The target was a YqcC-like domain-containing protein from unclassified Porticoccaceae.

Target sequence, possibly one domain of the full protein: MSRTYQQLSAMAKALEKELQNEGLWLTKPPSKVALSSAEPFAVDTLSFIQWLQFLFLPRIKQMCDEAAQLPEVSSIAPMAEEYFKSHQVDGDTIVARLTLIDQLITNA

Starting minibinder: MELSDKEKEEFSEGAYAYFIFKELYEKLKEAGGKSLSELAEEDRKEAYELLRRLGRAKAKGDPNAEELEEEARELIDRVVERFKESQ

A model of the two together, with the target as the first chain:
């Protein structure tokens, strides 16, 4: 596994830990139907936090495990910043973790 | 494994426009649609490109982001109206 994928995997694990530390990590998964949404970000069935935990993070892990071609650009951190602002939640640590992931993917 | 068009949109700077994606879906649903894939391909591509432009503008703090947001909402209305006409 290249250094990029090793770093990305570690960053994904750090994001998971930070979601747990902030009390945002959910114990009950969405239904299979909700997870199978064809819409971008599963906007019809999932919250942003559910999308991060149950779709984004597993996909990142899969890309690392398979050494898959990474996207050319990633801008999830700004989406998170807007989400937390609109919900009046302090998500600064989550935004910081996503910023590192975005930077690694975009500069890879 | 290859990235789908959906995933390319999810990773793009268009993610800044997340709430506008939700608005497009909601209006399509009100018009009787079930998913964004039911839009004409040309309309879907135009909508995603405008959402990327809006996302880039928001990311850079471009003062024109508000104008692009209004343009995106007008495009959403046109795209949904064409969907209704195709039913």
């Amino acid at each position: 596994m290249s250094r990029t994928y090793q770093q990305l995997s570690a960053m994904a694990k750090a994001l998971e830990k930070e979601l747990q530390n902030e009390g945002l990590w959910l114990t009950k998964p969405p239904s299979k139907v909700a997870l199978s949404s064809a819409e971008p970000f599963a906007v019809d069935t999932l919250s942003f936090i559910q999308w991060l935990q149950f779709l984004f993070l597993p996909r990142i892990k899969q890309m690392c495990d398979e050494a898959a071609q990474l996207p050319e650009v990633s801008s999830i951190a700004p989406m998170a910043e807007e989400y937390f602002k609109s919900h009046q939640v302090d998500g600064d640590t989550i935004v910081a973790r996503l910023t590192l992931i975005d930077q690694l993917i975009t500069n890879a | 494994m290859e990235l789908s068009d959906k995933e390319k949109e999810e990773f793009s700077e268009g993610a800044y426009a997340y709430f506008i994606f939700k608005e497009l879906y909601e209006k399509l649903k009100e018009a009787g649609g079930k998913s964004l894939s039911e839009l004409a391909e040309e309309d879907r591509k135009e909508a995603y490109e405008l959402l990327r432009r809006l996302g880039r503008a928001k990311a850079k703090g471009d003062p024109n982001a508000e104008e692009l947001e209004e343009e995106a909402r007008e495009l959403i209305d046109r795209v949904v109206e064409r969907f209704k006409e195709s039913q």

Every structure and outcome described here came from a computer prediction, and none was measured.

The first mutant, Glu9Ser/Tyr16Phe, removed a charge from the binder's first helix and a hydroxyl from its second. Neither old residue had known contacts, because the starting design could not be placed reliably on the target. The mutant ranked about level with this parent and was just as hard to place, so it was set aside.

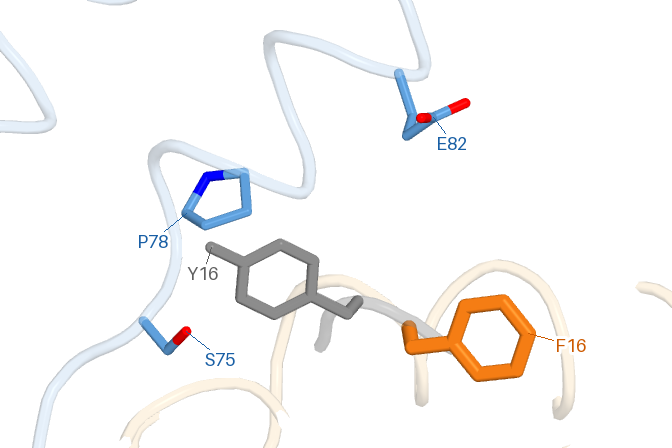
Tyr16Phe near target Ser75, Pro78 and Glu82, with the old side chain in gray, the new one in orange and target residues in blue. Each close-up shows one of several predicted models, with close polar atoms joined by dashes; the description keeps to bonds found in a majority of the models.

Leu3Val/Phe11Ile put beta-branched side chains at two loop positions of the same unplaced parent. The ranking hardly moved, and no dependable binding mode emerged.

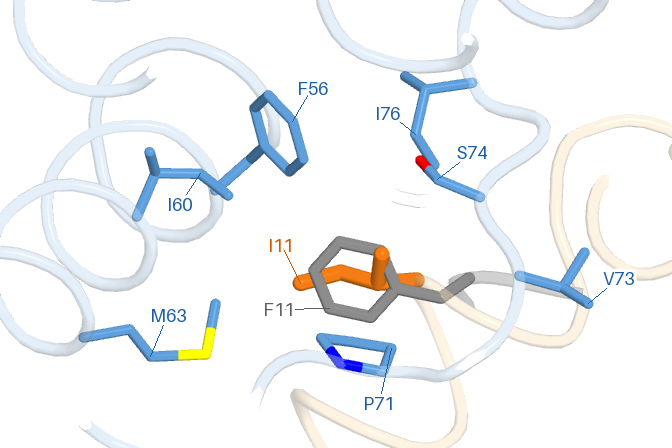
Phe11Ile among target residues including Phe56, Pro71 and Ser74.

Met1Ile/Tyr25Arg altered the binder's N-terminus and added a positive charge to helix 2. It scored about the same as the parent, with its position on the target still uncertain.

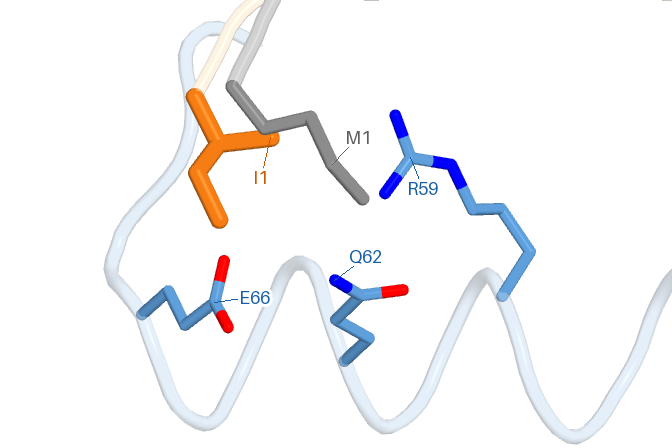
Met1Ile beside target Arg59, Gln62 and Glu66.

At the same positions, Met1Gly/Tyr25Glu supplied a flexible terminus and a negative charge. This too came out even, leaving no trustworthy contacts to interpret.

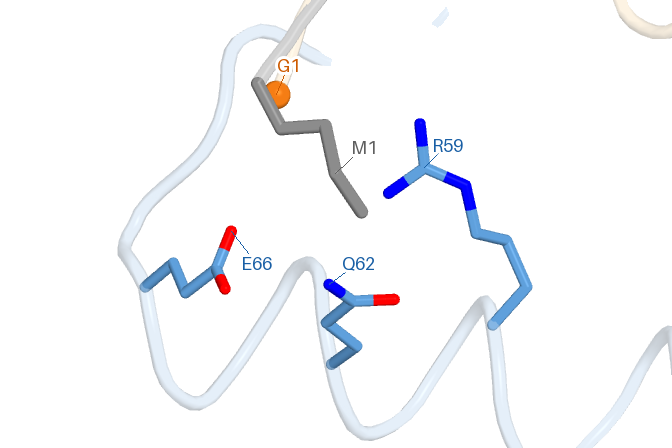
Met1Gly beside target Arg59, Gln62 and Glu66.

Glu7Thr/Ser35Asp took an acid out of helix 1 and put one in a loop. The pair was computed to be roughly neutral and was not kept. Its model did show contacts: Thr7 hydrogen-bonded to target Arg59, while Asp35 sat near the similarly charged target Glu39. One may have offset the other.

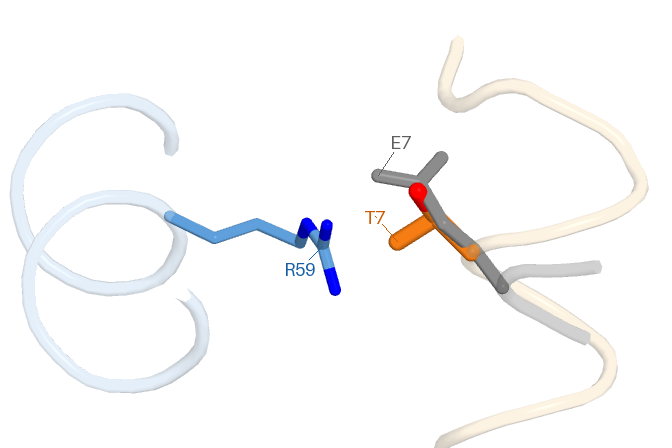
Glu7Thr next to target Arg59.

Glu7Leu/Glu10Trp/Tyr18Pro made helix 1 more hydrophobic and placed proline, a frequent helix breaker, in helix 2. It ranked alongside the parent, without a settled pose. With a parent that could not be placed either, such a tie said little about whether these residues mattered.

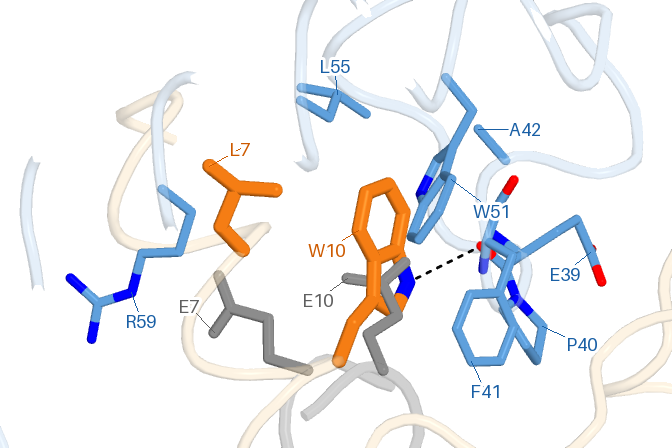
Glu10Trp and Glu7Leu near target Pro40, Phe41, Trp51 and Arg59, with the old binder laid onto the new pose.

Met1Asn/Leu3Met/Tyr16Phe changed two residues of the N-terminal loop and again removed the hydroxyl in helix 2. It ranked better and became the parent. Met3 rested against target Met63 and Pro71, Phe16 lay against Glu82, and Asn1 grazed Arg59, Glu66 and Ala68. A flexible methionine may have suited that nonpolar patch, although no single mutation could be credited.

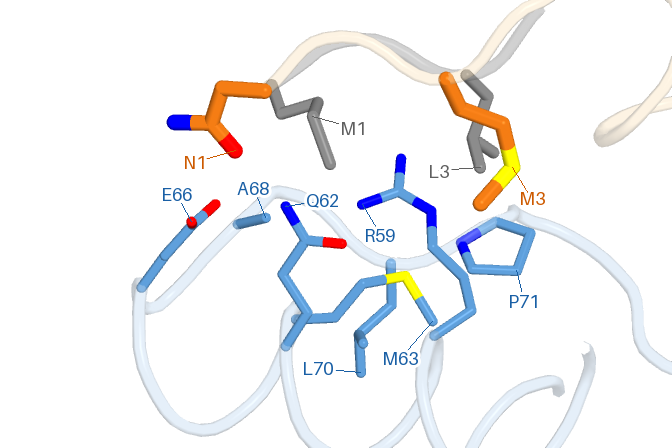
Leu3Met and Met1Asn with target residues including Arg59, Met63, Ala68 and Pro71.

Next came Glu13Pro/Lys22Arg. Glu13, in the loop before helix 2, only brushed target Phe41, while Lys22, within that helix, leaned on target Val43 and hydrogen-bonded to its backbone. The mutant came out ahead in the prediction and was carried forward. Pro13 met target Val73, and Arg22 bonded to the backbone of Phe41 and Leu46 while lying against Val43 and Phe48. Binder Lys6, Glu9 and Glu10 also settled onto target Pro40, though Met3 and Phe11 gave up some contacts. Proline may have stiffened the loop, and arginine's broad guanidinium group can bridge backbone carbonyls more readily than lysine's amine.

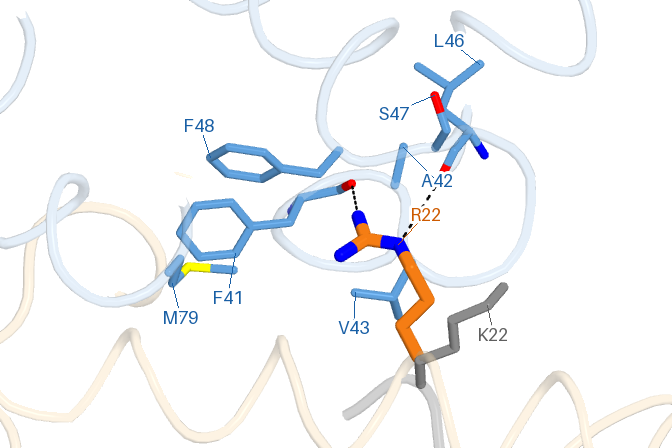
Lys22Arg with target residues including Phe41, Val43, Leu46 and Phe48.

Pro13Lys/Phe16Leu/Arg22Gln replaced both newcomers, along with the ring that now covered target Pro78, Met79 and Glu82. It scored far below the parent and could no longer be positioned with confidence. A looser loop, the missing ring or the loss of arginine's hydrogen bonds could each have contributed.

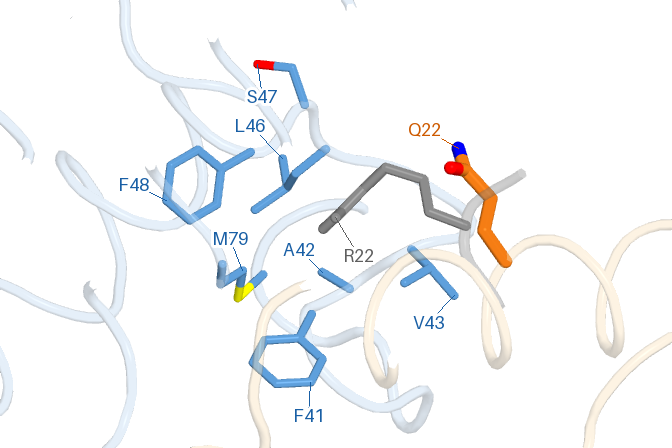
Arg22Gln with target residues including Phe41, Val43, Leu46 and Phe48.

Met3Leu/Phe16Tyr restored two starting residues, at a point when Met3 touched target Pro71 and Phe16 touched Pro78, Met79 and Glu82. The reversal was computed to be favorable and gave a new parent. Leu3 and Tyr16 kept the same partners, so the contacts did not explain the gain. Of the earlier Met1Asn/Leu3Met/Tyr16Phe, only Asn1 survived, a reminder that not every part of a successful mutant is worth keeping.

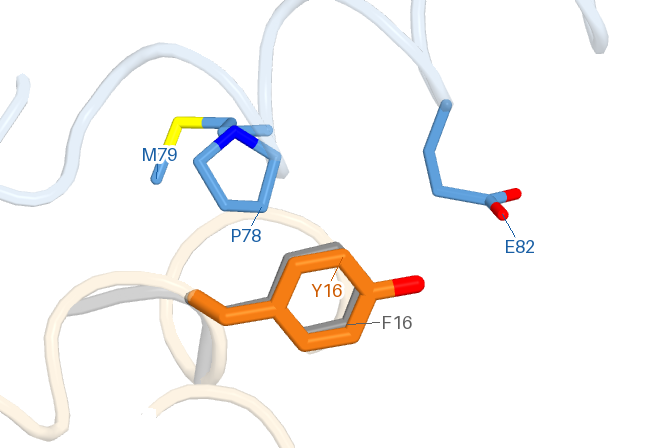
Phe16Tyr against target Pro78, Met79 and Glu82.

Asn1Met/Tyr25Phe changed the terminal residue, which sat against target Ala68, and a helix 2 tyrosine lying on target Val43 and Asp44. It ranked worse than the parent. Met1 moved to target Arg59 and Gln62, Phe25 added Glu39 to its neighbors, and binder Tyr48 gained a hydrogen bond to Glu39. These additions did not account for the decline, though both mutations put nonpolar groups in rather polar surroundings.

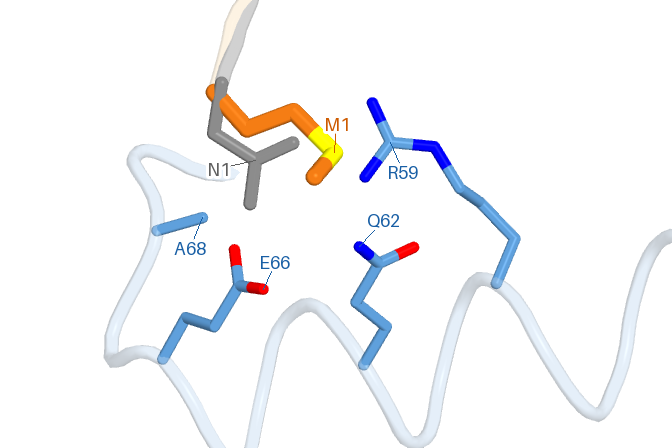
Asn1Met near target Arg59, Gln62, Glu66 and Ala68.

In Asn1Phe/Pro13Leu, larger hydrophobic side chains replaced the loop residues touching target Ala68 and Val73. This mutant came out far behind. Phe1 spread across the target from Arg59 to Ala68, and Leu13 turned to Phe41. Meanwhile binder Lys6 and Glu9 lost target Pro40, and Ala15 lost Phe41. The binder seemed to have shifted, gaining contact at its tip at the expense of its hold on the target's Pro40 loop.

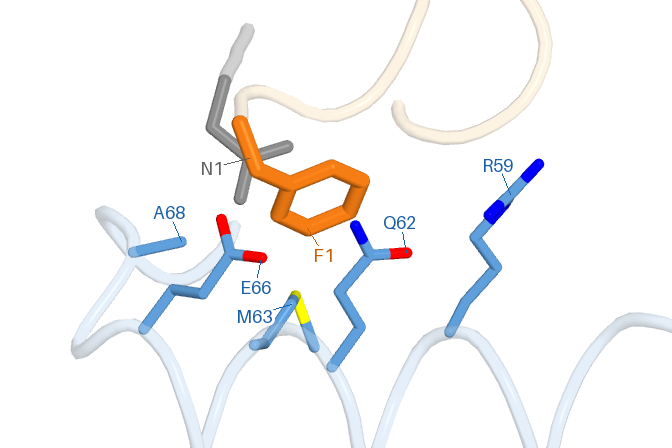
Asn1Phe near target Arg59, Gln62, Met63, Glu66 and Ala68.

Ala65Leu enlarged a helix 4 residue that had no consistent contact with the target. It scored above the parent and was kept. Leu65 had no steady target partner either, but binder Lys58 now reached target Pro78, while Tyr18 left Val43 and Phe19 left Met79 and Tyr83. The benefit was presumably indirect, perhaps a change in how the binder's own helices fitted together.

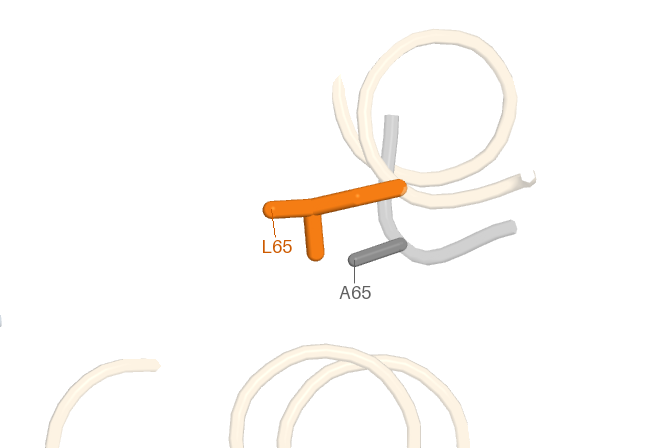
Ala65Leu, with no target residue close enough to be drawn.

Phe21Tyr added a hydroxyl to a helix 2 ring that just skimmed target Val43. The change was computed to be unfavorable, even though Tyr21 made fuller contact with that valine. A hydroxyl is costly to shield from water without a hydrogen-bond partner, which may have been the trouble here.

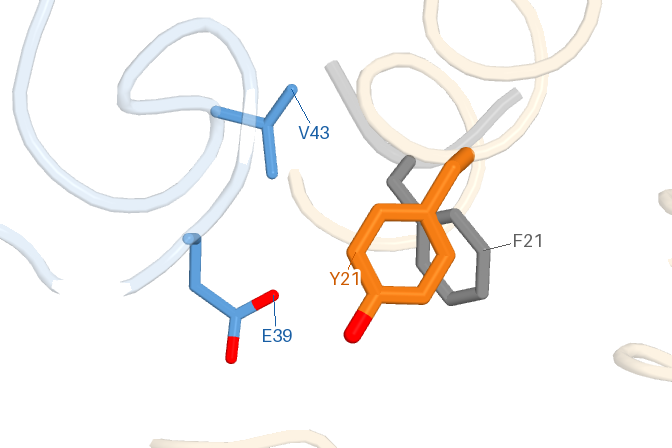
Phe21Tyr beside target Glu39 and Val43.

Phe11Leu shrank a loop residue nestled among target Phe56, Pro71 and Ser74. It ranked far worse, and the prediction lost any reliable pose. As a lone mutation, it gave direct evidence that the modelled interface depended on Phe11. Leucine is also hydrophobic, so the ring's size and flat face probably mattered. The earlier isoleucine here had been tried on a parent with no reliable pose to lose.

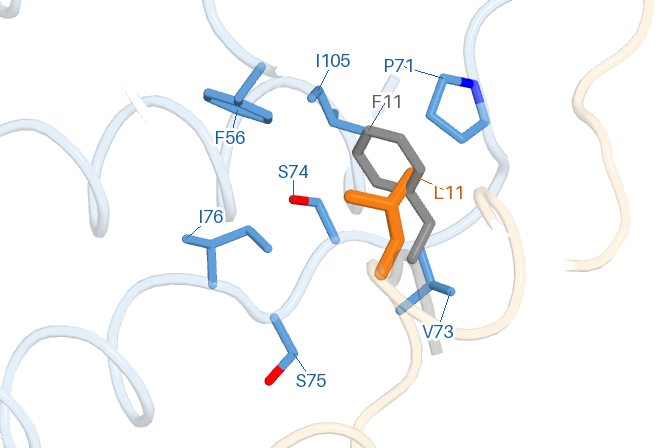
Phe11Leu among target residues including Phe56, Pro71 and Ser74.

Asn1Met/Tyr18Phe replaced the asparagine next to target Ala68 and the helix 2 tyrosine resting on target Pro40 and Phe41. The result fell far below the parent. Met1 made only glancing contacts, Phe18 kept the tyrosine's partners, and binder Lys58 lost target Pro78. The drop exceeded that of the earlier mutant containing Asn1Met, hinting at a role for the Tyr18 hydroxyl, but the parents and accompanying mutations differed.

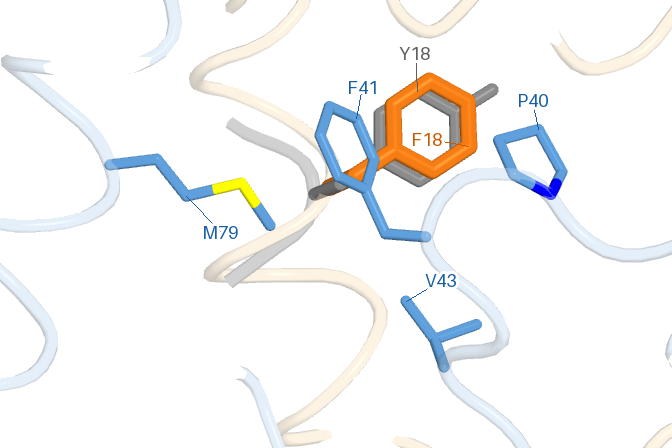
Tyr18Phe with target Pro40, Phe41, Val43 and Met79.

Tyr25Asn/Leu51Met exchanged the ring lying on target Val43 and Asp44 for a small amide, and altered a helix 3 residue with no regular target partner. It came out ahead and took over as parent. Asn25 hydrogen-bonded to the backbone of target Asp44, and binder Glu26 gained a hydrogen bond to His87, while Tyr16 slipped off Glu82. A short polar side chain plausibly suited this loop edge, although Met51, still without steady target contact, could have helped from within.

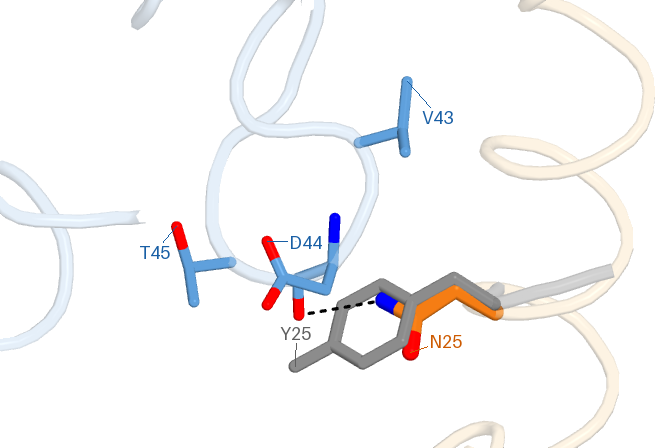
Tyr25Asn beside target Val43, Asp44 and Thr45.

Leu3Gly/Pro13Tyr/Tyr16Leu changed the binder residues that met target Pro71, Val73, and Pro78 with Met79, respectively. It scored far below the parent, with no credible placement. Glycine offered no side chain for packing, and as in an earlier mutant that lost its pose, the loop proline and the ring at position 16 disappeared together. Their separate effects could not be untangled.

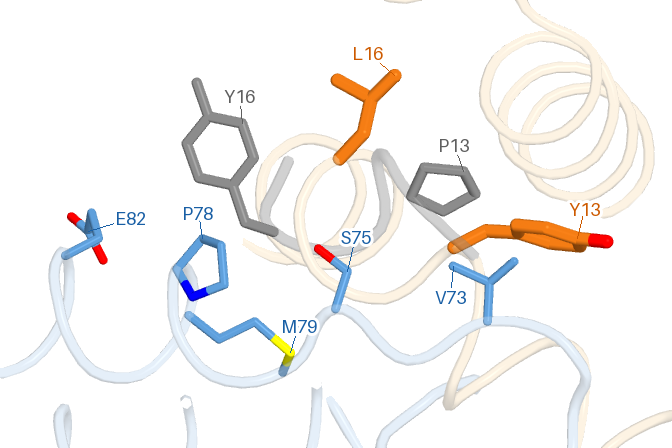
Tyr16Leu and Pro13Tyr near target Val73, Ser75, Pro78, Met79 and Glu82.

Phe19Ala/Asn25Asp removed a helix 2 ring that touched target Glu82 and turned the amide bonded to target Asp44 into an acid. The mutant ranked worse. Asp25 lost the hydrogen bond and only skirted Val43 and Asp44. Ala19 still contacted Glu82 and added Met79, but binder Tyr16 traded Met79 for Glu82, and Phe21 lost Val43. A charged aspartate side chain cannot donate a hydrogen bond and may have been repelled by Asp44, though the missing ring could share the blame.

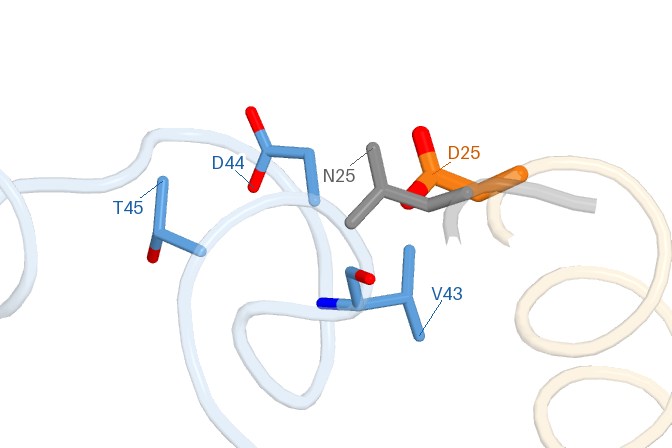
Asn25Asp beside target Val43, Asp44 and Thr45.

The best design overall carried Met1Asn/Glu13Pro/Lys22Arg/Tyr25Asn/Leu51Met/Ala65Leu. It ranked far better than the start, and its interface was predicted with confidence.

Final sequence: NELSDKEKEEFSPGAYAYFIFRELNEKLKEAGGKSLSELAEEDRKEAYELMRRLGRAKAKGDPNLEELEEEARELIDRVVERFKESQ

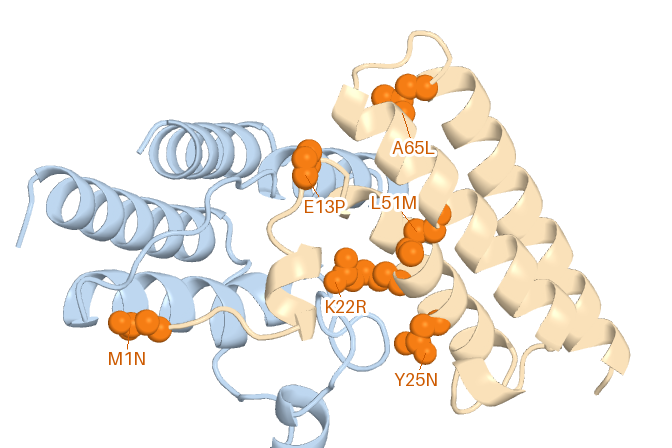
The whole final complex, with the target in pale blue, the binder in pale orange and side chains that differ from the start as orange spheres.

The predictions favored a binder that combined nonpolar packing with hydrogen bonds to the target's backbone. The clearest preference was for an aromatic ring at binder position 11, set against target Phe56, Pro71 and Ser74. The better designs also had proline at 13 against target Val73 and a ring at 16 over Pro78 and Met79, although those positions were only ever changed alongside others.

Along the target loop from Ser37 to Asp44, the favored design offered hydrogen-bond donors: Lys6 to the backbone of Ser37, Arg22 to that of Phe41, and Asn25 and Lys29 to that of Asp44. Binder Glu10 and Tyr18 covered target Pro40 and Phe41, and phenylalanine was preferred to tyrosine at 21, beside Val43. Modelled salt bridges from binder Glu7 to target Arg59 and from binder Arg73 to target Glu82 rounded out the interface, while leucine at 65 helped without steady contact of its own.

The predictions argued against shrinking Phe11 to leucine or adding a hydroxyl to Phe21. Less certainly, since the evidence came from combined mutations, they disfavored large hydrophobic residues at binder position 1, leucine at 16, aspartate at 25, and the loss of Pro13, Arg22 or the Tyr18 hydroxyl. Extra contact alone did not reliably improve the ranking, least of all when the binder loosened its hold on target Pro40 and Phe41.